Designing a nanobody against a Paramecium OTU domain-containing protein

A surface that mixes acids, amides and hydrocarbon side chains poses a chemical problem: a binder must cover the greasy parts while compensating the polar groups for the water they lose. The site considered here, a largely helical face of an OTU domain-containing protein from Paramecium, was such a surface. All structures and binding outcomes below came from computational prediction rather than measurement.

Target sequence: MIDVKGDGNCLFRCVALALQGTQNTHHDFRLMCANIIQENQTLFKDKIHQGMLKQYDPQKDVFQQYVQQVQNGQIMGGLIELQALSLGLNVEFNVEGIGNKLLDIGLSHNPKKQIELCRIKNDKYKDGHYMFKKIHKIKKKK

Starting nanobody: QVQLQESGGGLVQAGGSLRLSCAASGSLIMGLSVGWYRQAPGKQREFVAISRVLRIDYAGSVKGRFTISRDNAKNTVYLQMNSLEPEDTAVYYCNVRIGRSSYWGQGTQVTVSA

Predicted complex (target, then binder):
């Protein structure tokens, strides 16, 4: 298990590490994630609520505020972001540590790879922290 | 911040083919919407083709003749233009949309002679 910098970008750093071998491209995956959410409103709009915003302006659209806050780094990333990345990267995520259970997260219909993560939540990481476990190919059986 | 560089334009006879390239730097284009637009002299810039995450869309005037594709390893998007017509003469621009921001290349001239 490989830890990543705990700077609010940990989910995207894990994805960058898994796919690119470095944390340095994490910003690109954050931008990809925001674009996917923006362009696929029918998949995400009903999952997004004002309580998920770091700063809420009642005069502006909740969905658009969410996308902007993902893009600008105010939102650290969670289930919605994993679903968006699954769609755009054609991968499935397995996340250990949420409720002491392994969760399969994906919107891709035919994922080619599986990325395994561990999520912890404690006094140091009150909003959660992701760590990278491994990546491997998915073999399909008929 | 992404930078885009188009290439592959030129002069071609009607019925011919060209392949345009858009090389991106400063950001990965994988998972982003990347498109081609064109502008003929005295006209507004118009949509040609866009590659999205889940689908590809074409302008009606180029459908069946043009094909957009990607090479993620080269961080590059392509526009294969077949059965070219004089009406396709324009400067072709690559566009990437990141959030609410749009990034454009400098353009590449395509000229189709009768």
């Amino acid at each position: 298990m490989i830890d990543v910098k705990g700077d609010g970008n940990c989910l995207f750093r894990c994805v960058a590490l898994a796919l690119q071998g470095t944390q340095n491209t994490h910003h690109d995956f954050r931008l990809m994630c925001a674009n996917i959410i923006q362009e696929n409103q029918t998949l995400f709009k009903d999952k997004i609520h004002q309580g998920m915003l770091k700063q809420y302006d009642p005069q502006k659209d909740v969905f658009q505020q969410y996308v902007q806050q993902v893009q600008n780094g105010q939102i650290m990333g969670g289930l919605i972001e994993l679903q968006a990345l699954s769609l755009g990267l054609n991968v499935e995520f397995n996340v250990e540590g949420i409720g002491n259970k392994l969760l399969d997260i994906g919107l891709s219909h035919n994922p080619k790879k599986q990325i395994e993560l561990c999520r912890i939540k404690n006094d140091k990481y009150k909003d959660g922290h992701y760590m990278f476990k491994k990546i491997h190919k998915i073999k399909k059986k008929k | 911040q992404v930078q885009l560089q188009e290439s592959g334009g030129g002069l071609v006879q009607a019925g011919g083919s060209l392949r345009l390239s858009c090389a991106a730097s400063g950001s990965l284009i994988m998972g982003l919407s990347v498109g081609w637009y064109r502008q003929a002299p005295g006209k507004q810039r118009e949509f040609v083709a866009i590659s999205r995450v889940l689908r590809i869309d074409y302008a009606g005037s180029v459908k069946g003749r043009f094909t957009i594709s990607r090479d993620n390893a080269k961080n590059t998007v392509y526009l294969q233009m077949n059965s070219l017509e004089p009406e396709d003469t324009a400067v072709y621009y690559c566009n990437v949309r990141i959030g609410r921001s749009s990034y454009w290349g400098q353009g590449t001239q395509v000229t189709v002679s009768a």

Each variant was made from the template, meaning the best design so far, and compared with it. Numbering runs sequentially along each chain rather than by an antibody scheme, and residues belong to the nanobody unless marked as the target's.

The first replacement was L32→Q in CDR1, where the leucine had rested against target N35. The variant ranked lower and was set aside. It could not be placed reliably on the target, so no contacts explained the result, although a polar amide may have been a poor substitute for leucine's hydrocarbon surface.

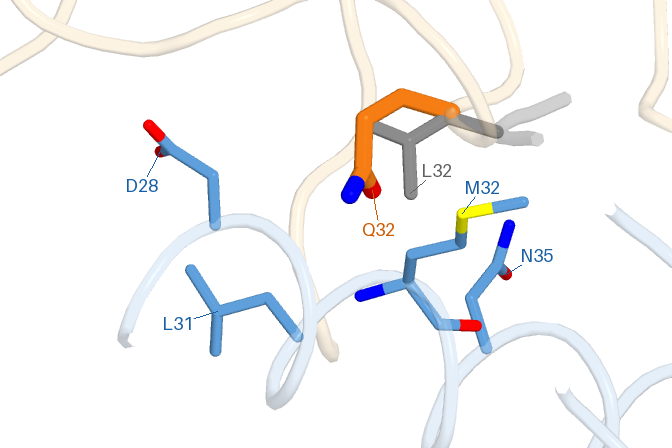
L32→Q near target L31, M32 and N35, with the old side chain gray, the new one orange and target residues blue. These views use one predicted model apiece and draw its polar contacts as dashes; the description keeps to bonds found in a majority of the models.

S33→A + I98→L changed a CDR1 serine that hydrogen-bonded to target E39 and a CDR3 isoleucine that touched target L31. Predicted affinity decreased, and no dependable pose emerged. Either the missing hydroxyl or the shifted branch point could have been responsible.

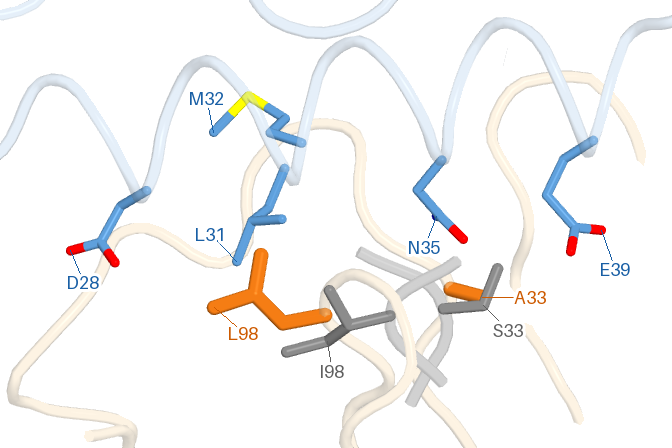
S33→A + I98→L, with target L31, N35 and E39.

R100→T replaced a CDR3 arginine that had no lasting contact with the target. This variant was predicted to bind far better and became the template. T100 lay against target Q64 and V67 and hydrogen-bonded to target Q71 through both backbone and side chain. New backbone hydrogen bonds also joined R97 and G99 to target N35, and I98 to target Q71. The compact threonine probably let the whole loop settle, outweighing the loss of CDR1 hydrogen bonds to target D28.

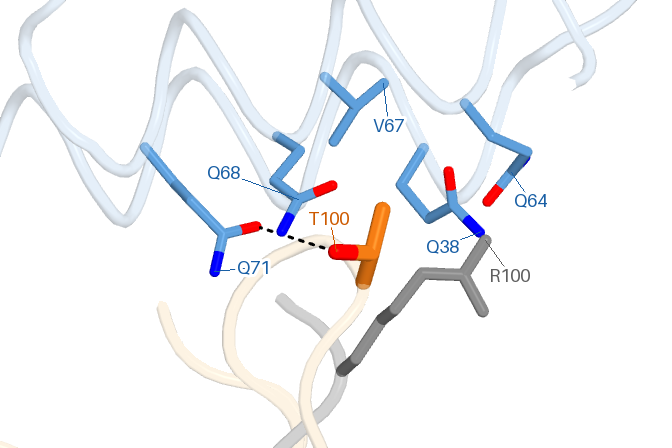
R100→T beside target Q64, V67 and Q71.

M30→R + T100→R altered a CDR1 methionine that only grazed the target and the threonine seated against target Q64, V67 and Q71. The variant ranked far lower. R30 met target M32 and L89, and R100 still reached target Q64 and Q71, but the backbone bonds from R97 and G99 to target N35 disappeared. That fitted the idea that threonine helped seat CDR3, though R30 may have shared the blame.

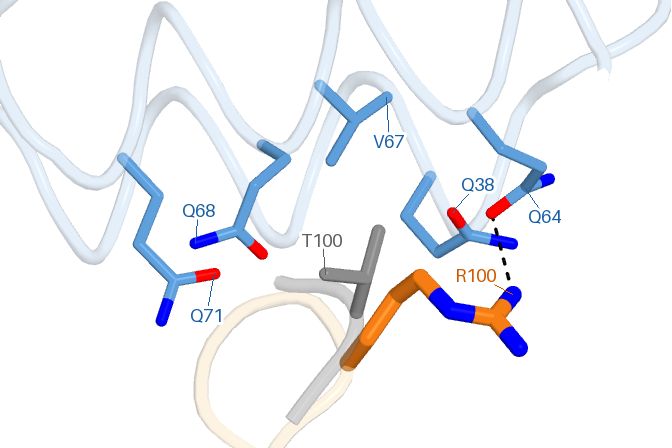
T100→R beside target Q64, V67 and Q71.

In S27→R + R97→K, the CDR1 serine had brushed target L31, while the CDR3 arginine had bonded through its backbone to target N35. Predicted affinity was much lower. R27 formed a salt bridge with target D28, but K97 scarcely reached target N35, G99 lost its bond there, and T100 left target V67. The new charge pair apparently could not pay for a loosened CDR3.

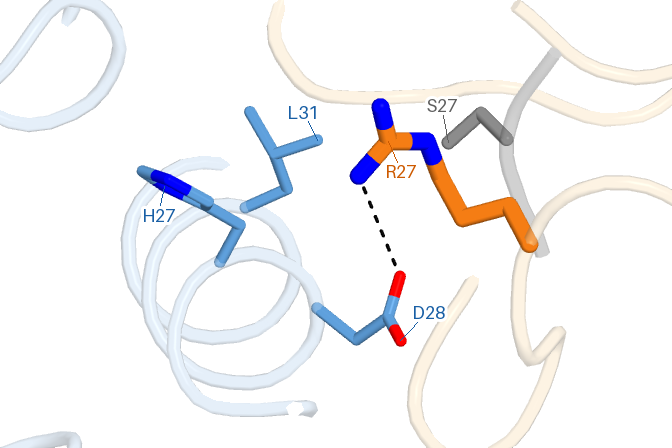
S27→R near target D28 and L31.

L28→W + R52→H put rings in place of a CDR1 leucine lying on target D28 and a CDR2 arginine lying on target E39. The modelled interface deteriorated sharply. Both positions kept their partners, and W28 added a hydrogen bond to target D28, but R97 lost its backbone bond to target N35. Tryptophan's bulk or the loss of positive charge beside a glutamate may have been costly.

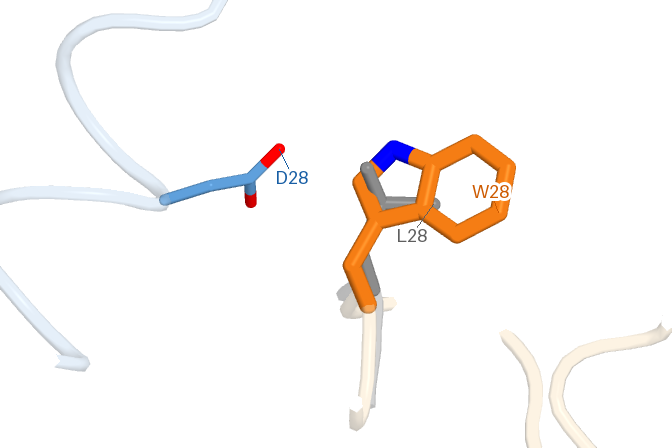
L28→W next to target D28.

D57→E + R97→H involved a CDR2 aspartate with no stable target contact and the arginine whose backbone bonded to target N35. The variant ranked higher, and both replacements were carried forward. H97 kept the backbone bond, and E57 still had no steady partner. The gains appeared elsewhere in CDR2: R52 formed a salt bridge with target E39, and R55 hydrogen-bonded to target N40 and the backbone of target E39. The benefit seemed indirect and could not be assigned to either replacement.

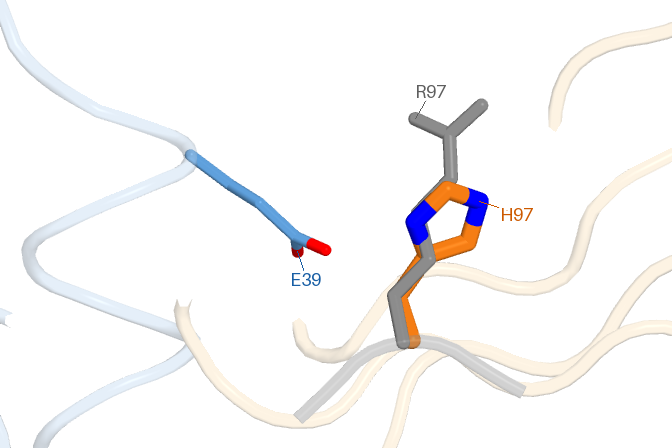
R97→H, shown with target E39.

S33→Y + G99→Q enlarged the serine bonded to target E39 and the CDR3 glycine whose backbone bonded to target N35. Predicted affinity decreased greatly. Y33 leaned on target N35 and Q99 on target L31 and Q71, but their original hydrogen bonds were gone, along with the R52 salt bridge and the H97 backbone bond. The larger side chains probably displaced the loops.

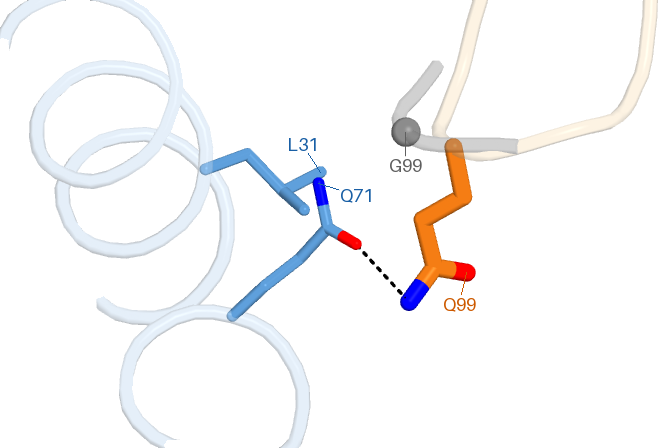
G99→Q near target L31 and Q71, with the old binder laid onto the new pose.

Next came L28→T + S33→R, at the leucine touching target D28 and the serine bonded to target E39. This variant was predicted to bind far worse and had no trustworthy pose. Arginine might seem a natural partner for glutamate, but it may not have fitted where serine did, and the effect of T28 could not be separated.

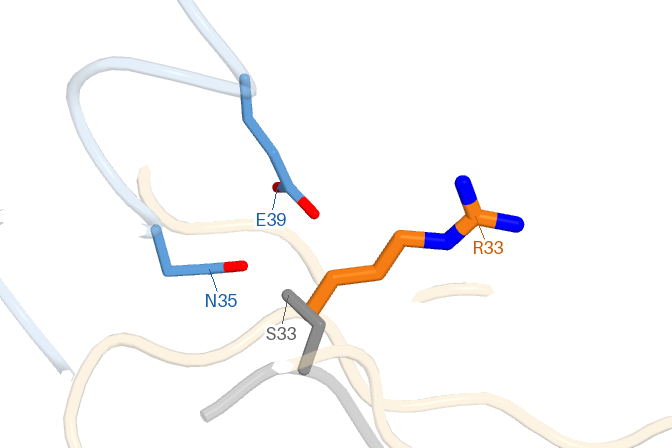
S33→R, with target N35 and E39.

L28→W + S33→T revisited the same contacts with target D28 and E39. It ranked far below the template. W28 still touched target D28 and T33 kept the hydrogen bond to target E39, while M30 lost contact with target F29 and R55 lost its bond to target N40. Added bulk at either position may have disturbed other parts of the interface.

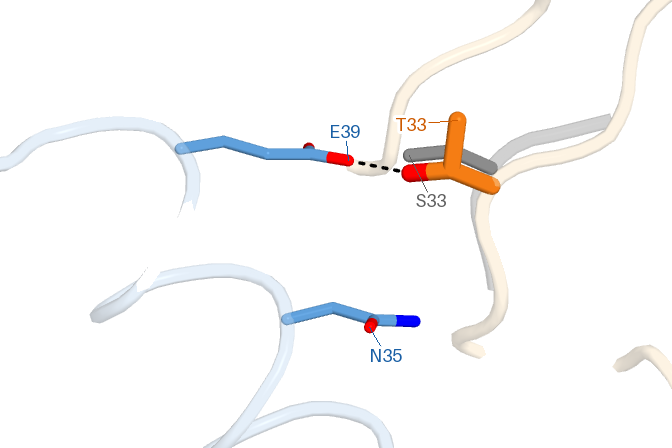
S33→T, with target N35 and E39.

L28→K + S101→D placed charges at the leucine on target D28 and at a CDR3 serine that just reached target Q71. Predicted affinity increased, making this variant the template. K28 stayed against target D28 and added a salt bridge, D101 hydrogen-bonded to target Q71, and T100 gained contact with target Q64. Lysine offers a hydrocarbon stem with a positive tip, and aspartate can accept an amide's hydrogen bond, so either could have helped.

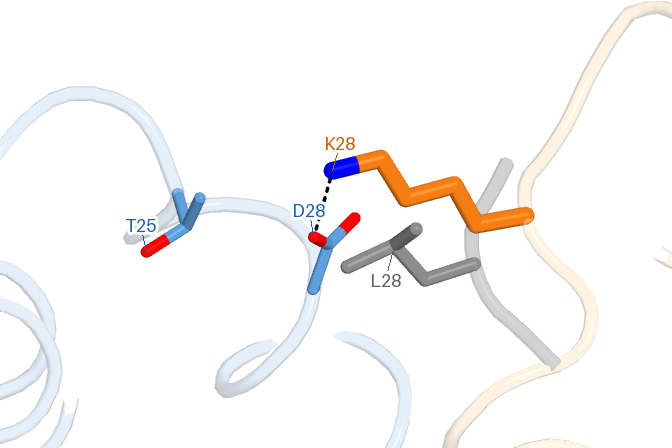
L28→K near target T25 and D28.

L32→M + H97→R changed the leucine, which now rested on target L31, and the histidine whose backbone bonded to target N35. The variant was predicted to bind worse. Both contacts survived, and G31 even gained a backbone bond to target N35, so the contacts did not explain the decline.

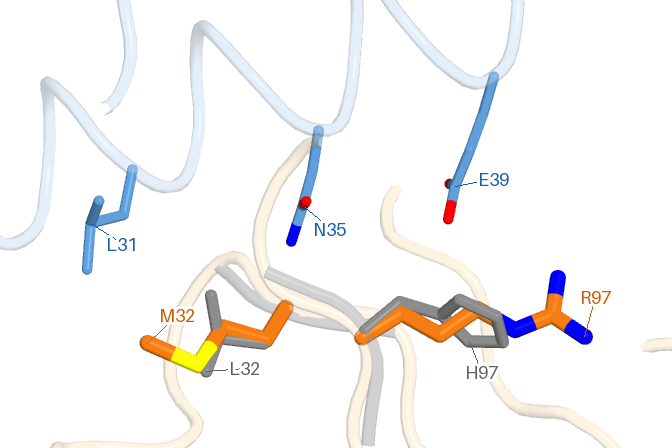
L32→M + H97→R, with target L31, N35 and E39.

G99→N + D101→N introduced amides where the glycine backbone had bonded to target N35 and the aspartate to target Q71. The modelled interface deteriorated greatly. N99 bonded to target Q71 instead, and N101 had no steady partner. The backbone bonds of H97 and I98 vanished, as did the K28 salt bridge. Glycine's small size or backbone freedom may have been needed to seat the loop, although the lost charge could also have mattered.

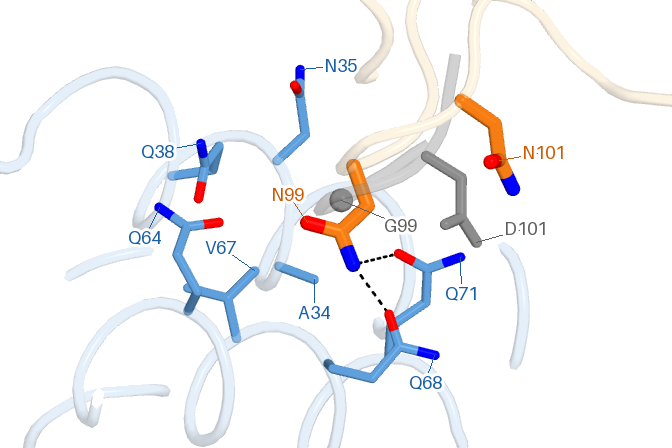
G99→N + D101→N, with target N35, Q68 and Q71.

V53→H + I98→T put polar groups in place of a CDR2 valine on target I36 and the isoleucine on target L31. Predicted affinity was far lower. H53 contacted target G88 instead, bonding to its backbone, while T98 kept the backbone bond to target Q71 but left target L31. The R55 hydrogen bonds and K28 salt bridge were also lost. New polar contacts apparently did not make up for the hydrophobic ones.

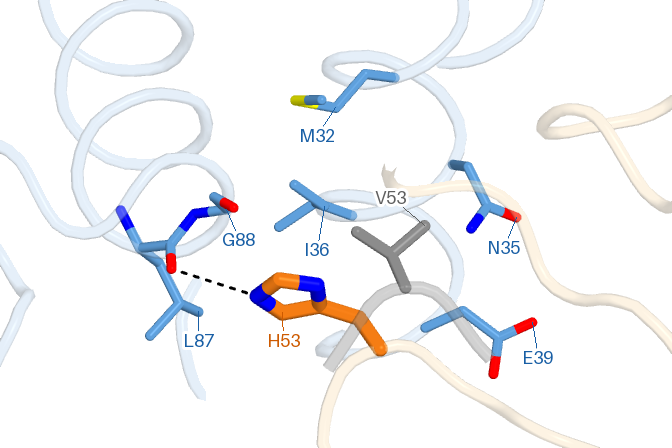
V53→H near target I36, L87 and G88.

I98→H alone changed the isoleucine that touched target L31 and bonded through its backbone to target Q71. The variant ranked much lower. H98 kept both contacts and added a side-chain hydrogen bond to target Q71, but R52 no longer lay against target E39, nor T100 against target Q64. A flat, polar ring probably suited this spot less well than a branched hydrocarbon.

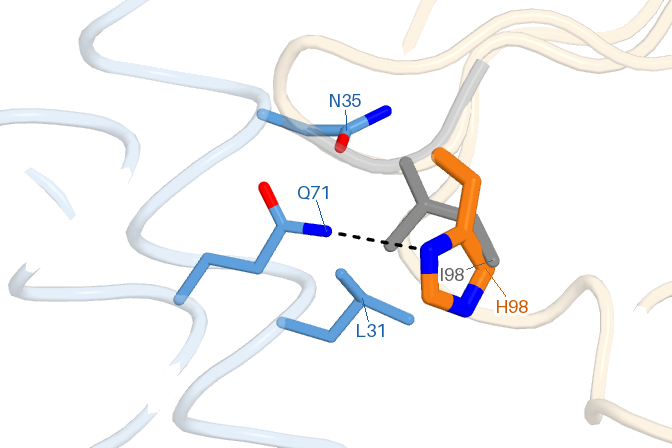
I98→H among target L31, N35 and Q71.

I98→L + D101→N made conservative changes to that same isoleucine and to the aspartate bonded to target Q71. Predicted affinity was lower. L98 still touched target L31 but lost the backbone bond to target Q71, which N101 only skimmed, and T100 left target Q64. Altered branching, lost charge or both may have loosened CDR3.

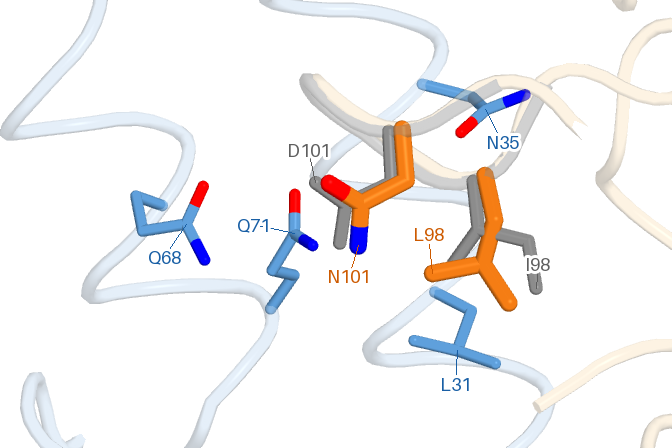
I98→L + D101→N, with target L31, Q68 and Q71.

G31→E + L54→T replaced a CDR1 glycine lightly touching target L31, M32 and N35, and a CDR2 leucine resting on target L87. The variant was predicted to bind much worse, and its placement was uncertain. Crowding by glutamate or lost hydrophobic contact was plausible, but there were no contacts to decide between them.

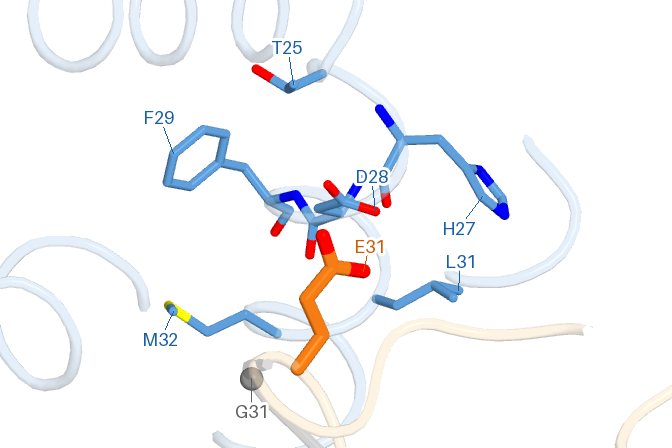
G31→E near target D28, L31 and M32, with the variant laid onto the earlier design's pose.

L54→Q changed only the leucine on target L87. Predicted affinity decreased steeply. Q54 still reached target L87, but neighbouring R55 lost its hydrogen bonds to target E39 and N40. Leucine probably both matched its nonpolar partner and held CDR2 in position.

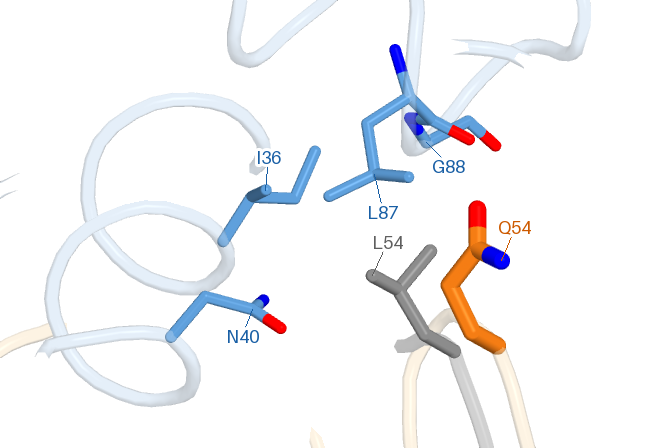
L54→Q near target I36, N40 and L87.

The best design overall carried L28→K + D57→E + R97→H + R100→T + S101→D. It ranked far higher than the starting nanobody, and its interface was predicted with confidence.

Final sequence: QVQLQESGGGLVQAGGSLRLSCAASGSKIMGLSVGWYRQAPGKQREFVAISRVLRIEYAGSVKGRFTISRDNAKNTVYLQMNSLEPEDTAVYYCNVHIGTDSYWGQGTQVTVSA

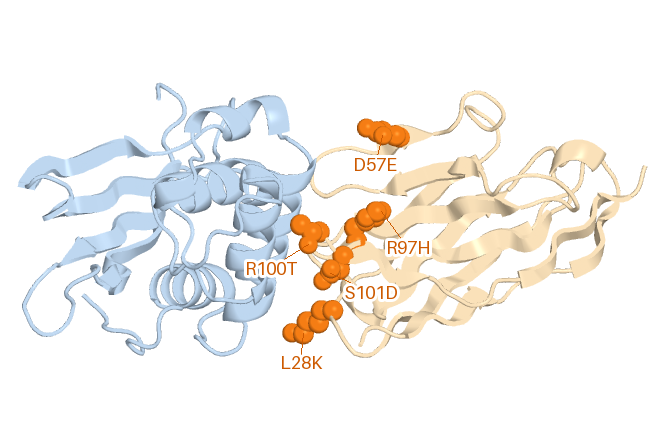
The final complex, with the target pale blue, the binder pale orange and side chains that differ from the start as orange spheres.

For this target, the predictions favored a CDR3 lying close enough to hydrogen-bond through its backbone to target N35 and Q71. T100, compact and carrying a hydroxyl, was the only replacement shown to help on its own. Around it, the preferred loop had a branched hydrocarbon at I98 against target L31, glycine at 99, and H97 and D101, each of which arrived with another replacement. Elsewhere, the predictions favored nonpolar L32, V53 and L54 against target L31, I36 and L87, a small hydroxyl at S33 for target E39, and basic K28, R52 and R55 facing target D28, E39 and N40.

They disfavored arginine at 100, polar side chains at 32, 54 and 98, and variants that enlarged G31, S33 or G99 or put histidine at 53, although those were tested only in pairs. Above all, they argued against gaining a side-chain contact at the expense of the CDR3 backbone bonds.